Researcher: The target is a bacterial toxin of the RelE/ParE family, from a type II toxin-antitoxin system. Its site spans helices, strands and the N-terminus, and the binder is an antibody Fv, numbered sequentially along each chain.

Target: MTYQIEYTESAIDDIAYFKKYERVLIVTAIEEQLTYEPIREVRNRKPMGANALARWEVRVGKYRIFYDVEVLDRVVLIKAVGWKAHNTLYIRGKEYPL

Starting Fv: VH: QVQLQESGPGLVKPSETLSLTCTVSGFSVSYNFWHWVRQAPGKGLEWLGVIMPFGVTRYNTPFTSRLTISVDTSKNQFSLKLSSVTAADTAVYYCARESDTSLEHWGQGTLVTVSS VL: EIVLTQSPDFQSVTPKEKVTITCRASQSVDDDLHWYQQKPDQSPKLLIKHASTLQSGIPSRFSGSGSGTDFTLTINSLEAEDAATYYCQQMYSFPFTFGQGTKLEIK

Modeller: The structures and binding effects here are model predictions, so experiments could show something different. Binder residues carry VH or VL, and unprefixed residues belong to the target. Each candidate is compared with the parent, the best design so far.

Researcher: What does VH M52→K do in CDR-H2?

Modeller: The methionine rests against target E31. Lysine is predicted to be strongly deleterious, leaving no reliable bound pose. Although it could in principle pair with glutamate, this spot probably needs methionine's uncharged packing surface.

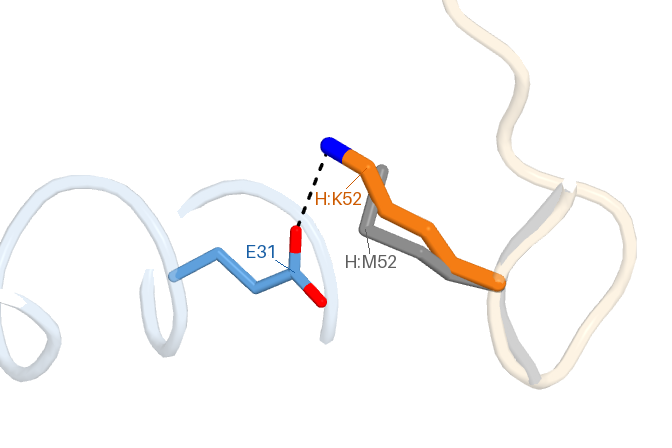
VH M52→K beside target E31, with the old side chain gray, the new one orange and target residues blue. Only one of the repeated predictions is pictured each time, with dashes for its possible hydrogen bonds; the text counts only contacts that most of the models share.

Researcher: And VH F54→T, in the same loop?

Modeller: The phenylalanine lies against I12, I15, A16, R23 and V27, a mostly hydrophobic patch on the target's helices. This candidate underperforms badly in silico and cannot be placed with confidence. Threonine is likely too small and polar to cover the patch.

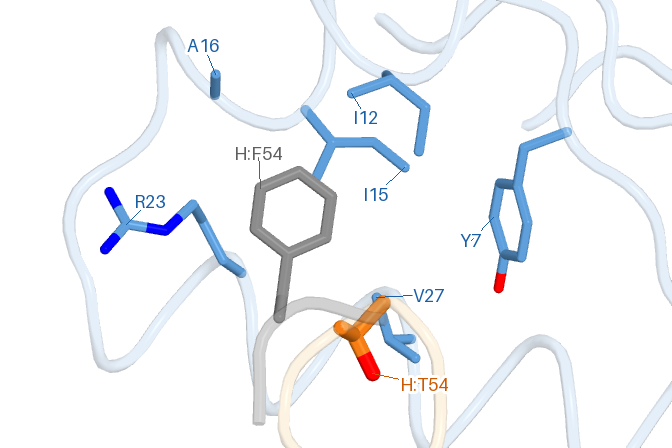
VH F54→T laid onto the parent's pose, with target Y7, I12, I15, A16, R23 and V27.

Researcher: How about VH T101→N in CDR-H3?

Modeller: The threonine fits against T2, Y3 and Q4 and makes a backbone hydrogen bond to Q4. Asparagine is predicted to be highly deleterious, and the binding mode becomes uncertain. Threonine's branched shape and methyl group may be what seats the loop here.

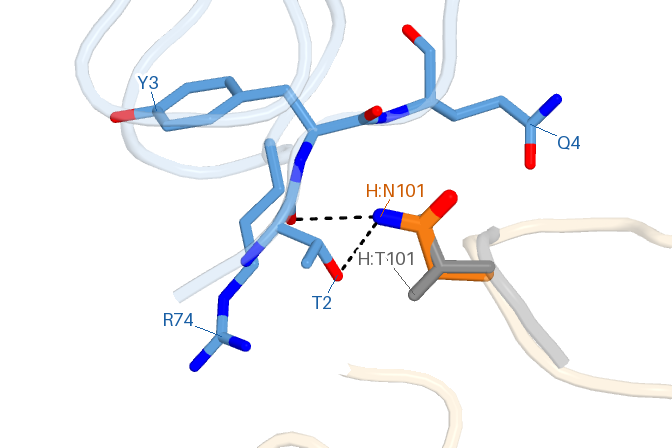
VH T101→N with target T2, Y3, Q4 and R74.

Researcher: What happens with VH R58→Q?

Modeller: This CDR-H2 arginine forms a salt bridge with E32. In silico, glutamine underperforms by a wide margin, with no dependable pose. A shorter, neutral side chain cannot supply the charge pair, which plausibly explains the loss.

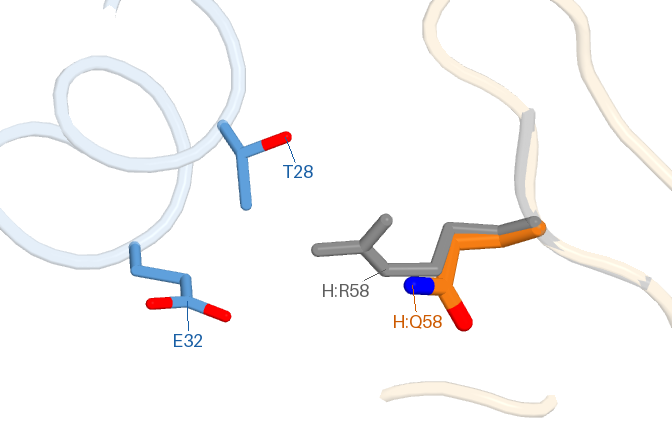
VH R58→Q laid onto the parent's pose, with target T28 and E32.

Researcher: What about VH F54→R?

Modeller: The parent's ring covers the helical patch around I12 and V27. The edit is predicted to be severely deleterious, and no convincing complex emerges. Arginine is large, but its charge and flexibility probably suit that surface poorly.

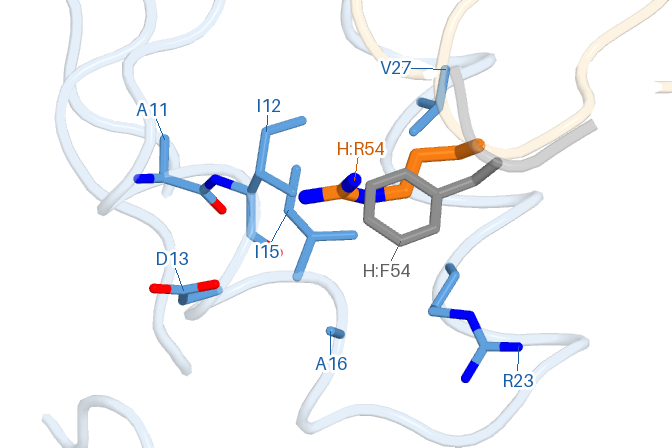
VH F54→R laid onto the parent's pose, with target residues including I12, I15, A16, R23 and V27.

Researcher: On the light chain, how does VL D30→S fare?

Modeller: The CDR-L1 aspartate hydrogen-bonds to the backbone of M1. Serine outperforms it in silico, so this candidate becomes the parent. The bond to M1 persists, and the contacts alone don't explain the gain. Perhaps it helps to make that bond with less charge beside VL D31 and VL D32.

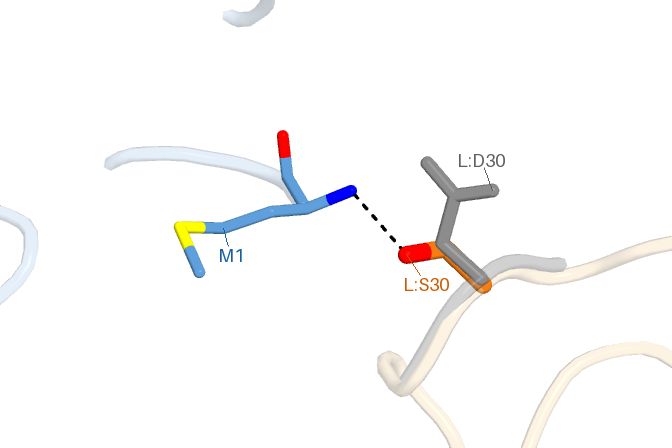
VL D30→S beside target M1.

Researcher: And VH F54→L?

Modeller: Phenylalanine still contacts I12, I15, A16, R23 and V27. Leucine underperforms heavily in silico and yields no trustworthy pose. Hydrophobicity alone seems insufficient, and the patch may need the ring's broad, flat face.

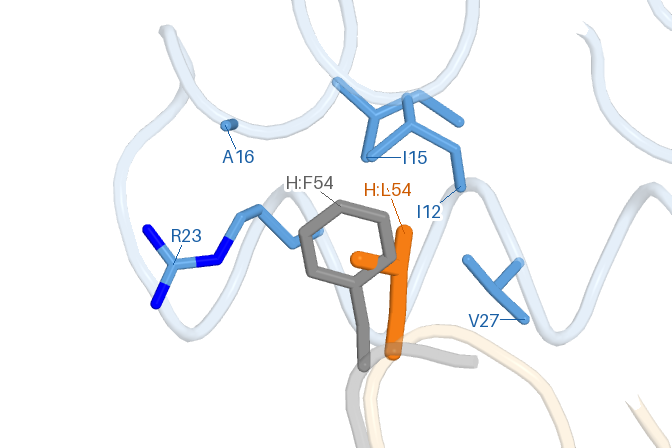
VH F54→L laid onto the parent's pose, with target I12, I15, A16, R23 and V27.

Researcher: What does VH F54→S give?

Modeller: It replaces the same ring on the same helical patch, and is predicted to be strongly deleterious. The Fv has no well-defined placement, presumably because serine offers almost no nonpolar surface.

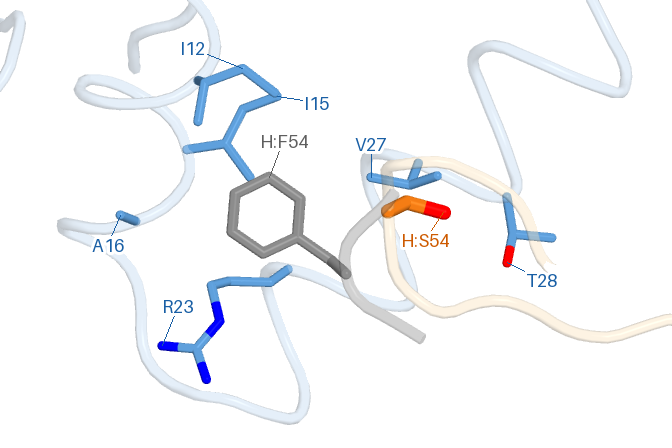
VH F54→S laid onto the parent's pose, with target I12, I15, A16, R23, V27 and T28.

Researcher: How does VH D100→N compare?

Modeller: This CDR-H3 aspartate has a backbone hydrogen bond to Q4. The edit is predicted to be beneficial and joins VL D30→S in the parent. Asparagine keeps that bond and a similar shape, so the gain may come from shedding a charge that is costly to bring into the interface.

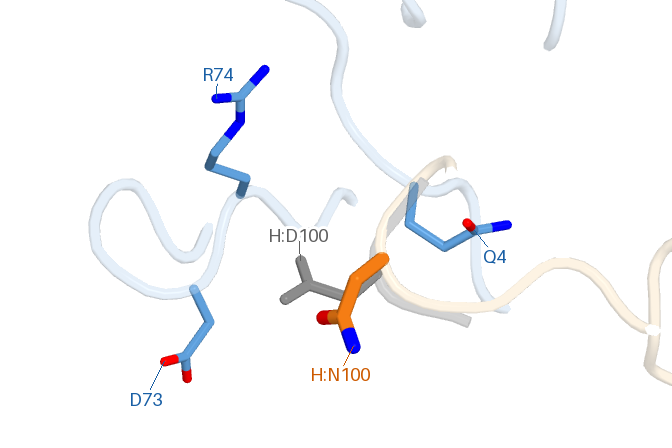
VH D100→N with target Q4, D73 and R74.

Researcher: What does VH M52→K do in this parent?

Modeller: The methionine still leans on E31. Lysine again underperforms sharply in silico, without a credible pose. The apparent need for uncharged packing here survives the edits elsewhere.

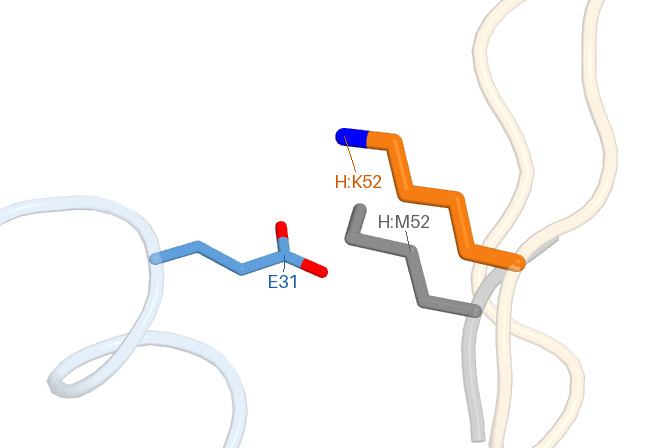
VH M52→K next to target E31.

Researcher: What about VL Q55→E in CDR-L2?

Modeller: The glutamine has no consistent contact with the target. The edit is predicted to be neutral, and the parent stays. Glutamate doesn't engage the target either, which likely explains the indifference. Elsewhere, VH Y31 loses a contact with E9 at no evident cost.

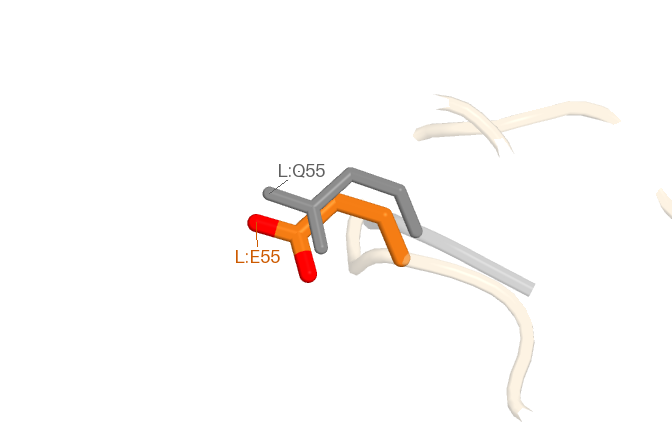
VL Q55→E, with no target residue near enough to draw.

Researcher: And VH F33→Y in CDR-H1?

Modeller: In the parent, this ring only grazes Q4 and I5. The candidate performs about equally in silico and is not carried forward. Tyrosine brushes I5 and E31, while VH E98 loses its hydrogen bond and packing with Q4. The added hydroxyl appears to bring no net advantage.

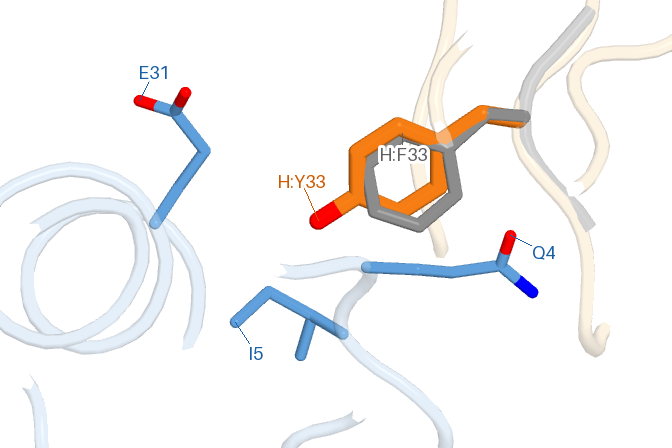
VH F33→Y with target Q4, I5 and E31.

Researcher: How does VH F54→H fare?

Modeller: The phenyl ring sits among I12, I15, A16, R23 and V27. Histidine is predicted to be highly deleterious, with the pose left unresolved. It is aromatic but smaller and more polar, suggesting that size, shape and hydrophobicity matter together.

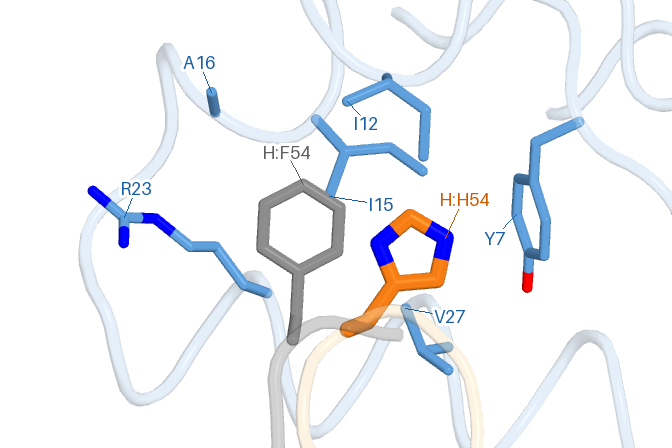
VH F54→H laid onto the parent's pose, with target Y7, I12, I15, A16, R23 and V27.

Researcher: What happens with VL Y92→F?

Modeller: This CDR-L3 tyrosine lies against target Y36 and makes a backbone hydrogen bond to it. The predicted effect is neutral, so the parent keeps tyrosine. Phenylalanine preserves both interactions, implying that the hydroxyl is dispensable.

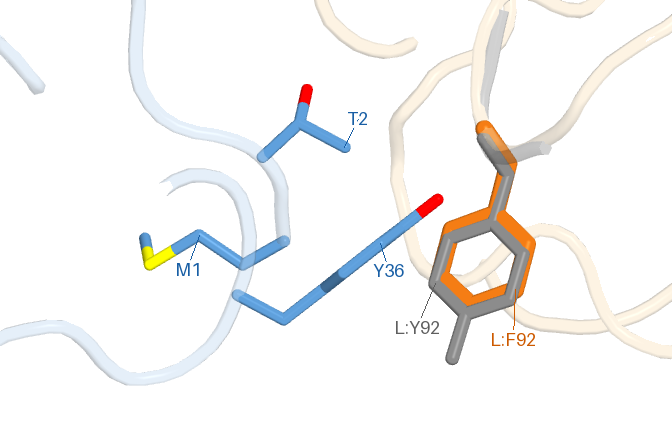
VL Y92→F with target M1, T2 and Y36.

Researcher: And VH P53→Y?

Modeller: The CDR-H2 proline nestles against target Y7. Tyrosine greatly underperforms in silico, and no reliable complex is predicted. Its bulk may crowd the site, or losing proline may reshape the loop that presents VH F54.

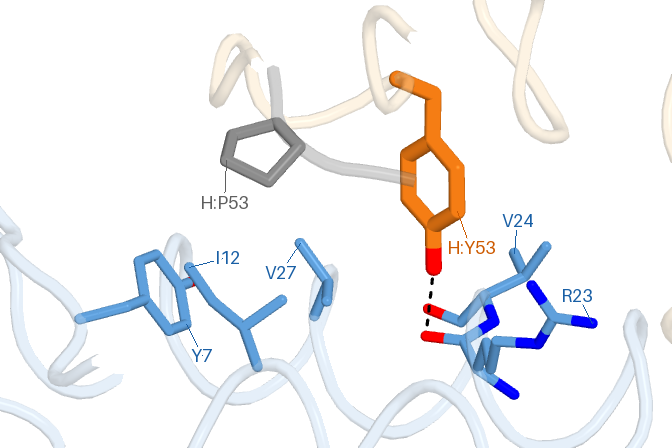
VH P53→Y with target Y7, I12, R23, V24 and V27.

Researcher: What does VH E98→Q do?

Modeller: This CDR-H3 glutamate both hydrogen-bonds to Q4 and presses against it. The candidate outperforms the parent in silico and replaces it. Glutamine keeps the hydrogen bond, but the packing goes, as does the backbone bond from VH N100 to Q4. The contacts therefore don't explain the gain, though a neutral amide may be easier to bury than a carboxylate.

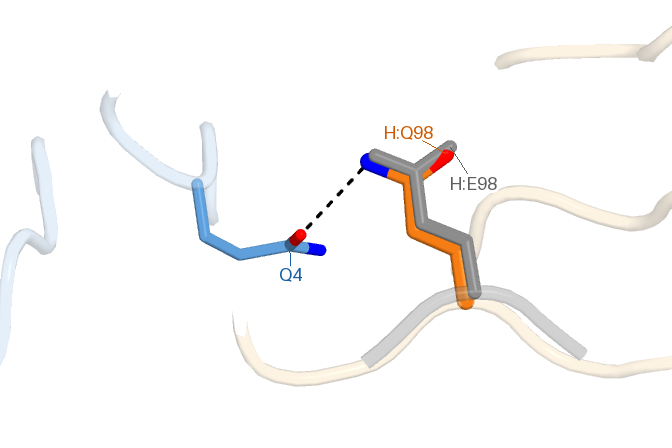
VH E98→Q beside target Q4.

Researcher: Which design is best overall?

Modeller: The one carrying VL D30→S + VH D100→N + VH E98→Q. It far outperforms the starting Fv in silico, and its interface is predicted with confidence.

Final Fv: VH: QVQLQESGPGLVKPSETLSLTCTVSGFSVSYNFWHWVRQAPGKGLEWLGVIMPFGVTRYNTPFTSRLTISVDTSKNQFSLKLSSVTAADTAVYYCARQSNTSLEHWGQGTLVTVSS VL: EIVLTQSPDFQSVTPKEKVTITCRASQSVSDDLHWYQQKPDQSPKLLIKHASTLQSGIPSRFSGSGSGTDFTLTINSLEAEDAATYYCQQMYSFPFTFGQGTKLEIK

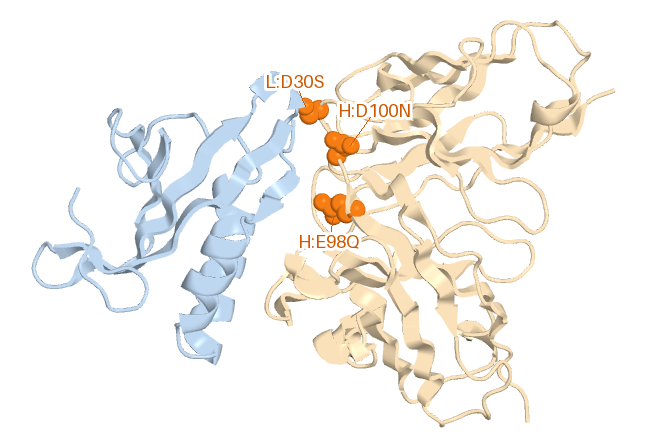
The whole final complex, with the target pale blue, the binder pale orange and side chains that differ from the start as orange spheres.

Researcher: So what does this target want from a binder?

Modeller: The predictions favor phenylalanine at VH 54 on the hydrophobic helical patch, supported by VH M52 against E31 and VH P53 against Y7. They also favor the positive charge of VH R58, which pairs with both E31 and E32 in the final model, and the compact, branched VH T101 along T2 to Q4.

Other modelled contacts are untested by edits: VH Y31 on I12, VH V56 on V24 and V27, and VL H50 on R74. VL D31 and VL D32 form salt bridges with R74, so removing acidic residues should not be taken as a general rule.

At VL 30, VH 98 and VH 100, near M1 and Q4, the predictions prefer neutral polar side chains to acids. VL 92 and VH 33 accept either phenylalanine or tyrosine. The edits to avoid are smaller, more polar or charged replacements for VH F54, lysine at VH 52, tyrosine at VH 53, glutamine at VH 58 and asparagine at VH 101.